Client: The target is an IPExxxVDY family protein from Flavobacteriaceae, possibly just one domain of it, and the binder is a nanobody.

Target sequence: MIQFDMCESLIILDQSKNGILTFCNRSKLFQLIFNNLCFELYEWELDAFKEYIHQLDASYWEKQLKHWSQQRKIPISVGKKHFIVLVNKEELIEIKQLLRYEKLQPELIGYHDIDYTFIEN

Starting nanobody: QVQLQESGGGLVQAGDSLRLSCTTSGSLSSLKLVGWFRQAPGEEREFGASIYGETITNYADSVKGRFTISRDNAKNTVYLQMNSLKAEDTAVYYCAASRRFGFGRPEDFDYWGQGTQVTVSS

In silico complex, binder last:
């Protein structure tokens, strides 16, 4: 069973249609939530992820897998060889936009201001 | 099967610099992620630094600004330049590698060296 600790001083850094990026000042962890995925990352892990995502070549993967029936053809490595996240181009663009958070001035948001619609076990 | 061999460890004084090397048995260019971990006695192995591809470097907060990871694909060698060493940097340092991107967690790495001891005296 996976549980997420709630942060009393959670900061929303950016939000999109299908995702949200937050920072907890207590734990120093970022949460990148996108659809049903949640990445809990230290700042240096998030920084590496941003650069990796930026280097992904969506057109290459769409061409290589053009005959594949799946609609999500862009693989994102998350560190484990047995677990690959697949996205489409629109989702990749959305993730890239969430990861540009330093251009925004986030405001501190109280715990009760967060919509908790996580999937429970 | 890839083998990694660390070298360059030893005993130094606080404030000194030291450069660790990690040589690979195969082409380093095929190892997209390379990193350095360290383990002090009685503690868990902790992330120090990583490089993905040629340019994406990452550092734990405890070493940022003092340590620099680099790679020389022509020599099949990865380096860790350690400056301004402190007593708390004393540990066995492990080189690790993977063919894919990862977050610098031990489970992200497929290949590990045997480690080299770094001891920093005050």
């Amino acid at each position: 069973m996976i549980q997420f600790d709630m942060c009393e001083s959670l900061i929303i850094l950016d939000q999109s249609k299908n995702g949200i990026l937050t920072f907890c000042n207590r734990s120093k962890l970022f949460q990148l939530i996108f659809n049903n995925l949640c990445f809990e990352l230290y700042e240096w892990e998030l920084d590496a992820f941003k650069e990796y995502i930026h280097q992904l070549d969506a057109s290459y993967w769409e061409k290589q897998l053009k005959h594949w029936s799946q609609q999500r053809k862009i693989p994102i490595s998350v560190g484990k060889k047995h677990f690959i996240v697949l996205v489409n181009k629109e989702e990749l663009i959305e993730i890239k936009q969430l990861l540009r958070y330093e251009k925004l001035q986030p405001e501190l948001i109280g715990y009760h201001d967060i919509d908790y619609t996580f999937i429970e076990n | 099967q890839v083998q990694l061999q660390e070298s360059g460890g030893g005993l130094v004084q606080a404030g000194d610099s030291l450069r660790l090397s990690c040589t690979t048995s195969g082409s380093l260019s095929s190892l997209k992620l390379v990193g350095w971990f360290r383990q002090a006695p009685g503690e868990e192995r902790e992330f120090g630094a990583s490089i993905y591809g040629e340019t994406i470097t990452n550092y734990a907060d405890s070493v940022k600004g003092r340590f620099t990871i680099s790679r020389d694909n022509a020599k099949n060698t990865v380096y860790l330049q350690m400056n301004s060493l402190k007593a708390e940097d004393t540990a066995v340092y492990y080189c690790a590698a993977s063919r894919r991107f990862g977050f610098g967690r031990p489970e992200d790495f497929d290949y590990w060296g045997q480690g080299t001891q770094v001891t920093v005296s005050s």

Where do they meet?

Consultant: The site comprises a strand at target F39 to L41, Y42 in a loop, a helical stretch from E43 to Q55, and a loop from S77 to K80. Numbering is sequential along each chain, so nanobody positions follow no antibody scheme. All structures and effects on binding here are computed estimates, presumably reasonable but not measured.

The nanobody's CDR2 and framework F47 lie against the helix, while CDR3 reaches the strand, helix and loop. Each variant is compared with the template, the best design so far.

Client: What does I56L do in the nanobody's CDR2?

Consultant: It gives a poorer predicted binder. I56 rests against target E51 and Q55, whereas the leucine variant has no reliable pose. Leucine is equally hydrophobic but branches farther from the backbone, so shape may matter here. The template stays.

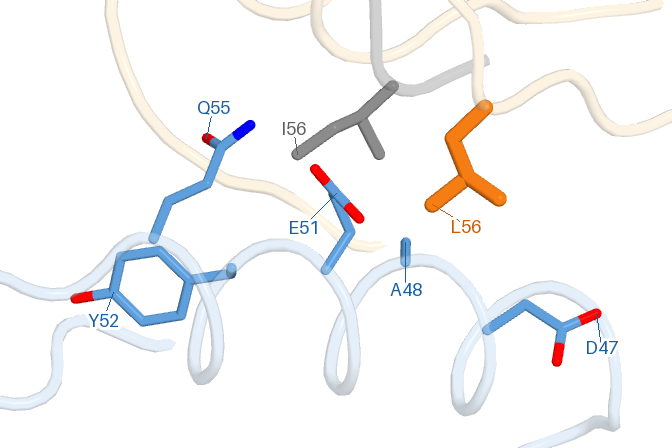
I56L is shown near target E51 and Q55, with the old side chain gray, the new one orange and target residues blue. Here and below, any dashes link polar atoms that lie close in one sampled model; the description keeps to bonds found in a majority of the models.

Client: And N58H+Y59W, also in CDR2?

Consultant: That is a better predicted binder and becomes the template. N58 hydrogen-bonds to the backbone of target W44 and touches W44 and A48; histidine keeps only the W44 packing. Y59 grazes W44, and tryptophan finds no lasting partner. Elsewhere, binder F47 loses target W44, I56 loses Q55 and R100 loses K80. These contacts do not explain the gain, and neither change can be credited alone.

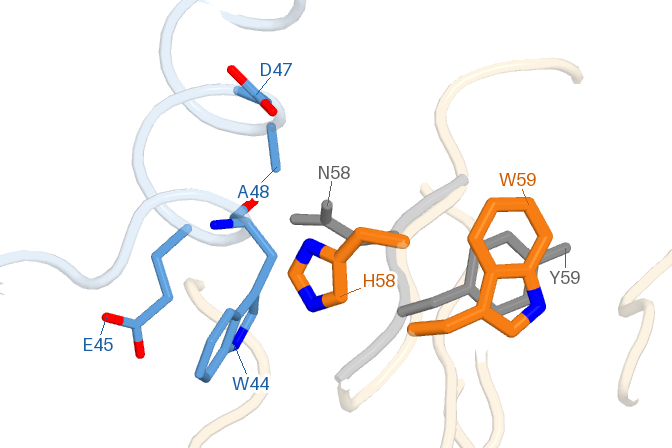
N58H+Y59W is shown with target W44, E45, D47 and A48.

Client: How about R99G+R100Y in CDR3?

Consultant: Predicted binding is far poorer, with no dependable pose. R99 has no steady partner on the target, and R100 touches target K81. Glycine might loosen the loop, or tyrosine might fit badly, but the pair cannot tell us which.

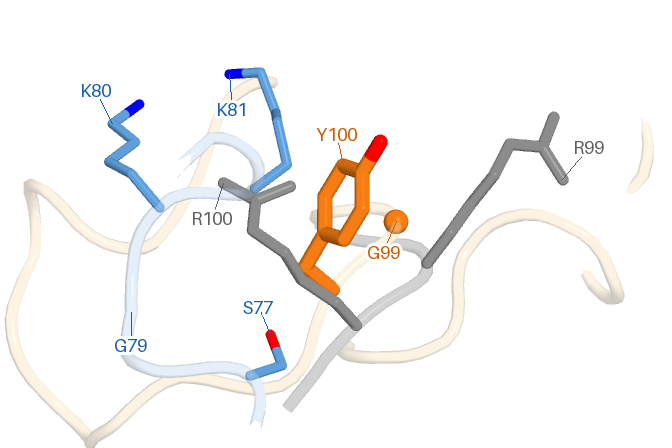
R99G+R100Y is shown beside target S77, G79, K80 and K81.

Client: What happens with Y52S+H58E?

Consultant: This is a much poorer predicted binder. In the template, binder Y52 lies against the target's own Y52, and H58 against target W44. The variant gives up both rings and cannot be placed with confidence. Serine offers little packing surface, and glutamate may be repelled by the acidic helix.

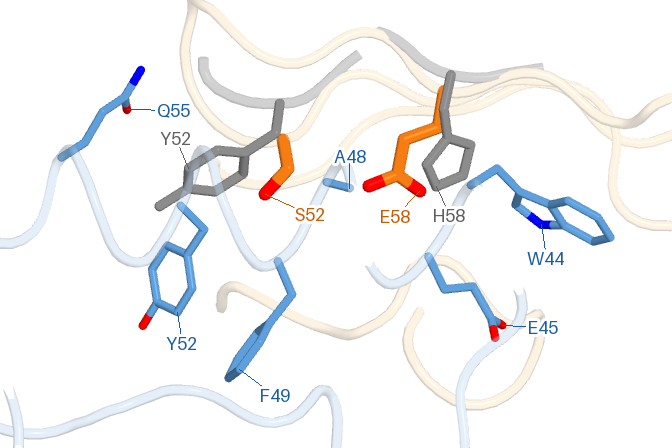
Y52S+H58E, laid onto the earlier design's pose, is shown with target W44, A48 and Y52.

Client: What about D108G in CDR3?

Consultant: It makes a far poorer predicted binder. D108 touches target G79, and with glycine the pose becomes uncertain. That modest contact hardly accounts for so large a drop; altered loop flexibility might contribute.

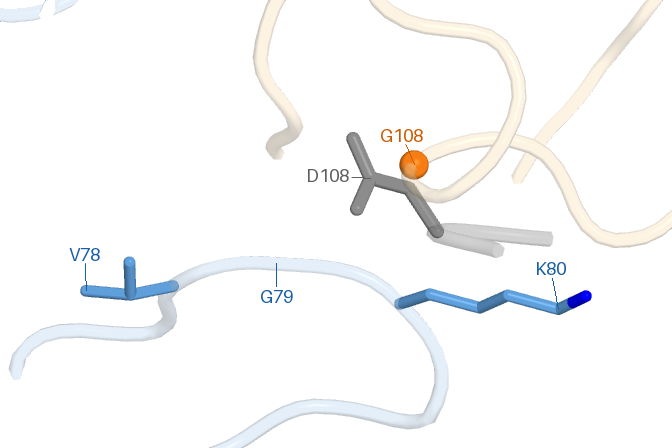
D108G is shown near target V78, G79 and K80.

Client: And I56S+D108G?

Consultant: Together they make a better predicted binder, and both enter the template. I56 packs against target A48 and E51, while serine hydrogen-bonds to E51, a natural job for a small hydroxyl beside a carboxylate. G108 only brushes target G79. Binder H58 shifts from target W44 to D47 and A48, F47 regains W44, and E107 loses its salt bridge to K80.

Since D108G alone fares badly, I56S makes the difference in this background. Whether it needs G108 is unknown.

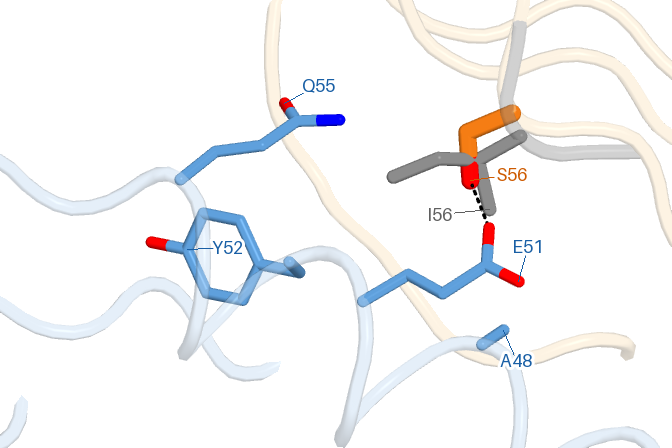
I56S is shown with target A48, E51, Y52 and Q55.

Client: How does Y52T fare?

Consultant: It is a far poorer predicted binder, without a trustworthy pose. Threonine keeps a hydroxyl but removes the ring that meets target Y52. Together with the earlier serine variant, this suggests that the position needs a broad aromatic surface.

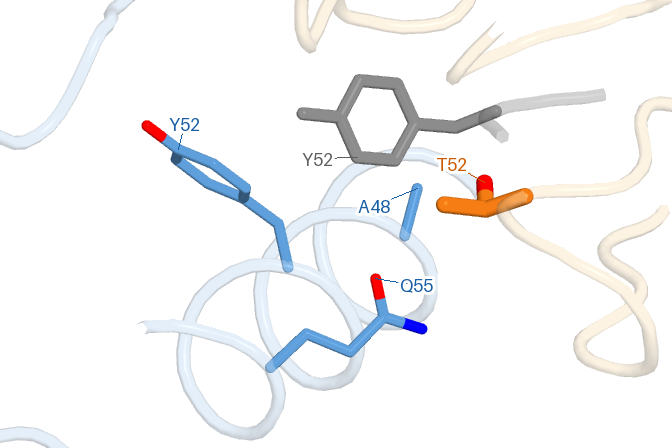
Y52T is shown facing target A48, Y52 and Q55.

Client: What comes of H58Y+G108Y?

Consultant: A much poorer predicted binder, whose placement is unclear. H58 now lies against target D47, A48 and E51 and hydrogen-bonds to E51, while G108 skims G79. Tyrosine could disrupt the histidine's polar fit or crowd the CDR3 position, and either might be responsible.

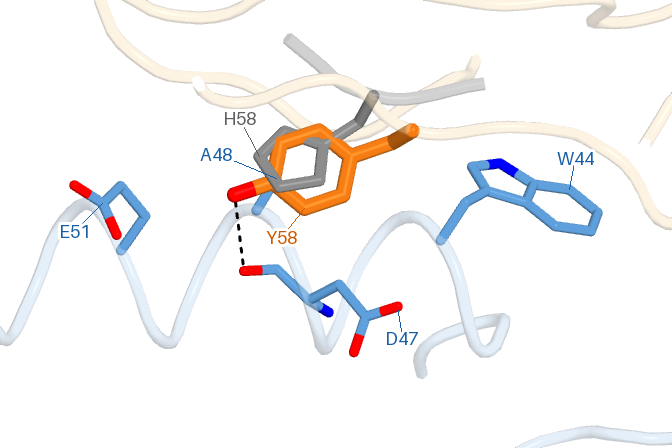
H58Y is shown with target W44, D47, A48 and E51.

Client: And W59Y+R100F?

Consultant: The pair is a poorer predicted binder, so the template stands. Either ring at binder position 59 only grazes target W44. R100 lies along target S77, G79, K80 and K81, but phenylalanine scarcely reaches S77, and binder R105 loses target Y42. A rigid hydrophobic ring may suit this polar loop badly, though the two changes are not separated.

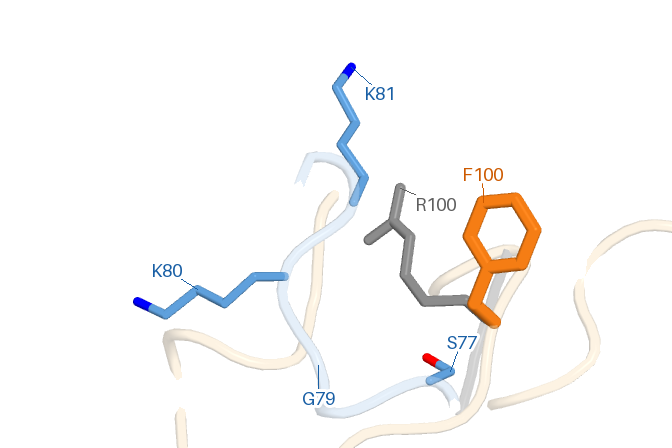
R100F is shown beside target S77, G79, K80 and K81.

Client: What does G104S do in CDR3?

Consultant: It yields a better predicted binder, which becomes the template. The binder's backbone hydrogen bond to target E45 persists, and serine adds packing against that residue. A small side chain apparently fills spare room, and it may also steady the loop.

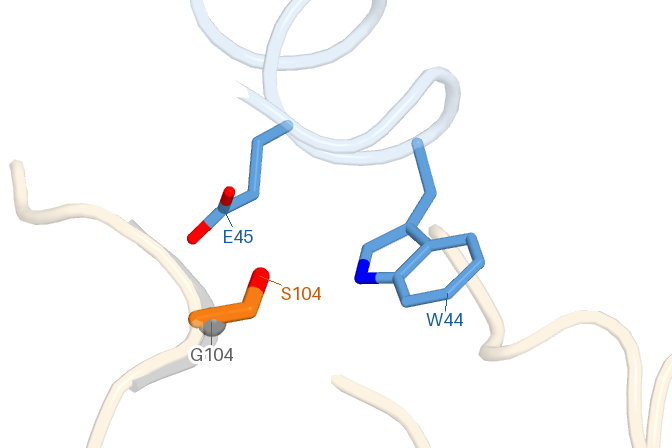
G104S is shown next to target W44 and E45.

Client: How about F101G+R105K?

Consultant: Predicted binding is much poorer, and no convincing pose emerges. F101 nestles among target A48, F49, Y52 and S77, with its backbone hydrogen-bonding to S77 and G79. R105 forms a salt bridge with target E45, hydrogen-bonds to the E40 backbone and touches Y42. Glycine removes the ring, while lysine keeps the charge but lacks arginine's broad hydrogen-bonding head. Either loss could matter.

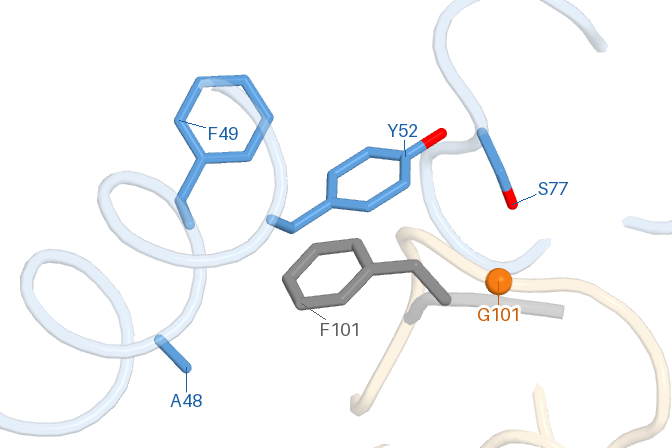
F101G, laid onto the earlier design's pose, is shown with target A48, F49, Y52 and S77.

Client: What about S56W+F103Y?

Consultant: That is a far poorer predicted binder, again with an uncertain pose. S56 bonds to target E51, and F103 sits in a largely hydrophobic pocket of target F39, L41, E45, F49 and V78. Tryptophan replaces the small hydroxyl with bulk, and tyrosine may push a hydroxyl into a pocket with no room for one.

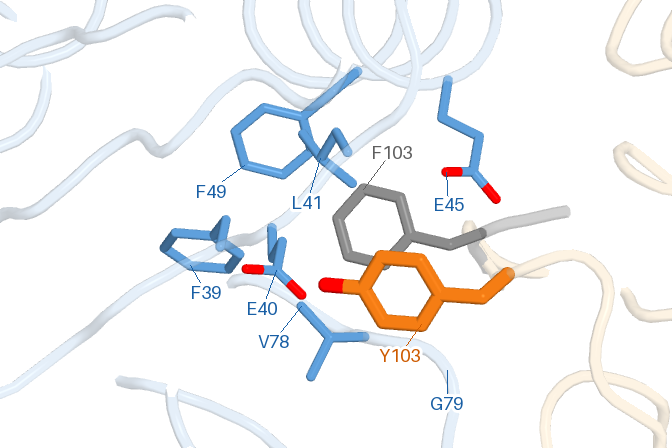
F103Y is shown among target F39, L41, E45, F49 and V78.

Client: And S56N+F103N?

Consultant: This too is a much poorer predicted binder, with no settled pose. Asparagine could in principle still bond to target E51, but it is small and polar for the pocket that F103 fills. Both results fit a preference for phenylalanine there, although each variant also changes binder S56.

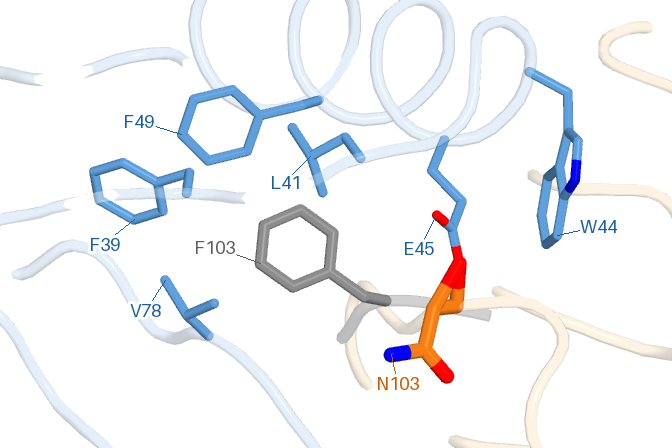
F103N is shown with target F39, L41, F49 and V78.

Client: What happens with F101M+S104T?

Consultant: The result is a far poorer predicted binder that cannot be positioned reliably. Methionine is hydrophobic but lacks the flat face F101 presents to target F49 and Y52. Threonine adds a methyl where S104 already meets target E45. Lost ring packing and crowding are both plausible causes.

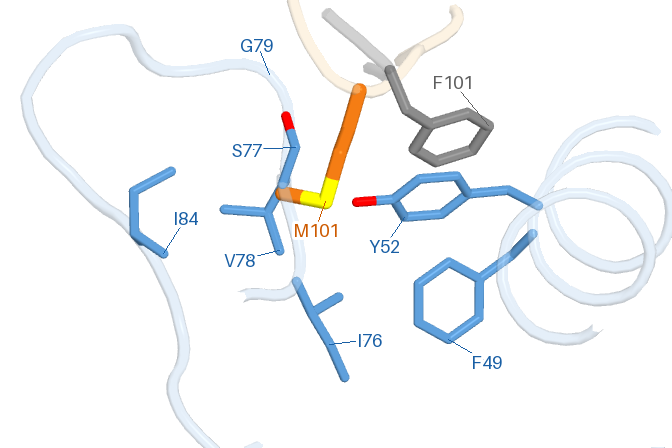
F101M, laid onto the earlier design's pose, is shown near target F49, Y52 and S77.

Client: And R100D+G102A?

Consultant: It is a better predicted binder, and both changes are kept. R100 touches target S77, K80 and K81, whereas aspartate keeps only S77, so those lysine contacts seem dispensable. G102 barely reaches target V78 and G79, while alanine packs against G79. A negative charge may be more comfortable near the lysines, though no salt bridge appears, and alanine may firm up the loop. Their separate contributions are unknown.

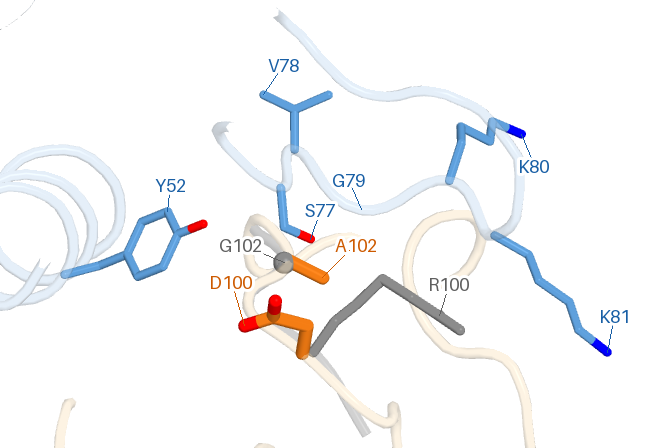
R100D+G102A is shown beside target S77, V78, G79, K80 and K81.

Client: Which design is best overall?

Consultant: That last variant, a far better predicted binder than the start, with a confidently modelled interface. It carries I56S+N58H+Y59W+R100D+G102A+G104S+D108G.

Final nanobody: QVQLQESGGGLVQAGDSLRLSCTTSGSLSSLKLVGWFRQAPGEEREFGASIYGETSTHWADSVKGRFTISRDNAKNTVYLQMNSLKAEDTAVYYCAASRDFAFSRPEGFDYWGQGTQVTVSS

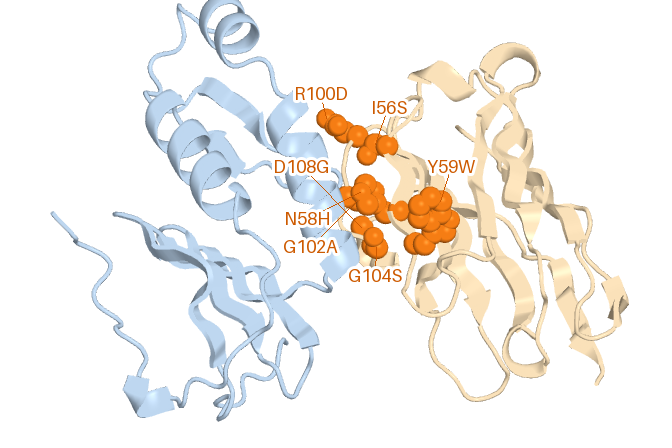
The final complex is shown with the target pale blue, the binder pale orange and side chains that differ from the start as orange spheres.

Client: So what does this target want from a binder?

Consultant: The predictions favor an aromatic core: binder F103 in the pocket around target F39, L41, F49 and V78, F101 against target A48, F49 and Y52, and binder Y52 against target Y52. Binder F47 covers target W44.

Around that core, they favor polar partners for the acidic helix, with S56 and H58 at target E51, and S104 and R105 at E45. Beside the target's loop, the compact D100 and A102 work as a pair.

They disfavor shrinking binder Y52, and every variant replacing F101 or F103 fares badly, as do those putting larger aromatics at 56 or 58, though these all involve paired changes. Background also matters: D108G is a setback alone, yet belongs to the best predicted design alongside I56S.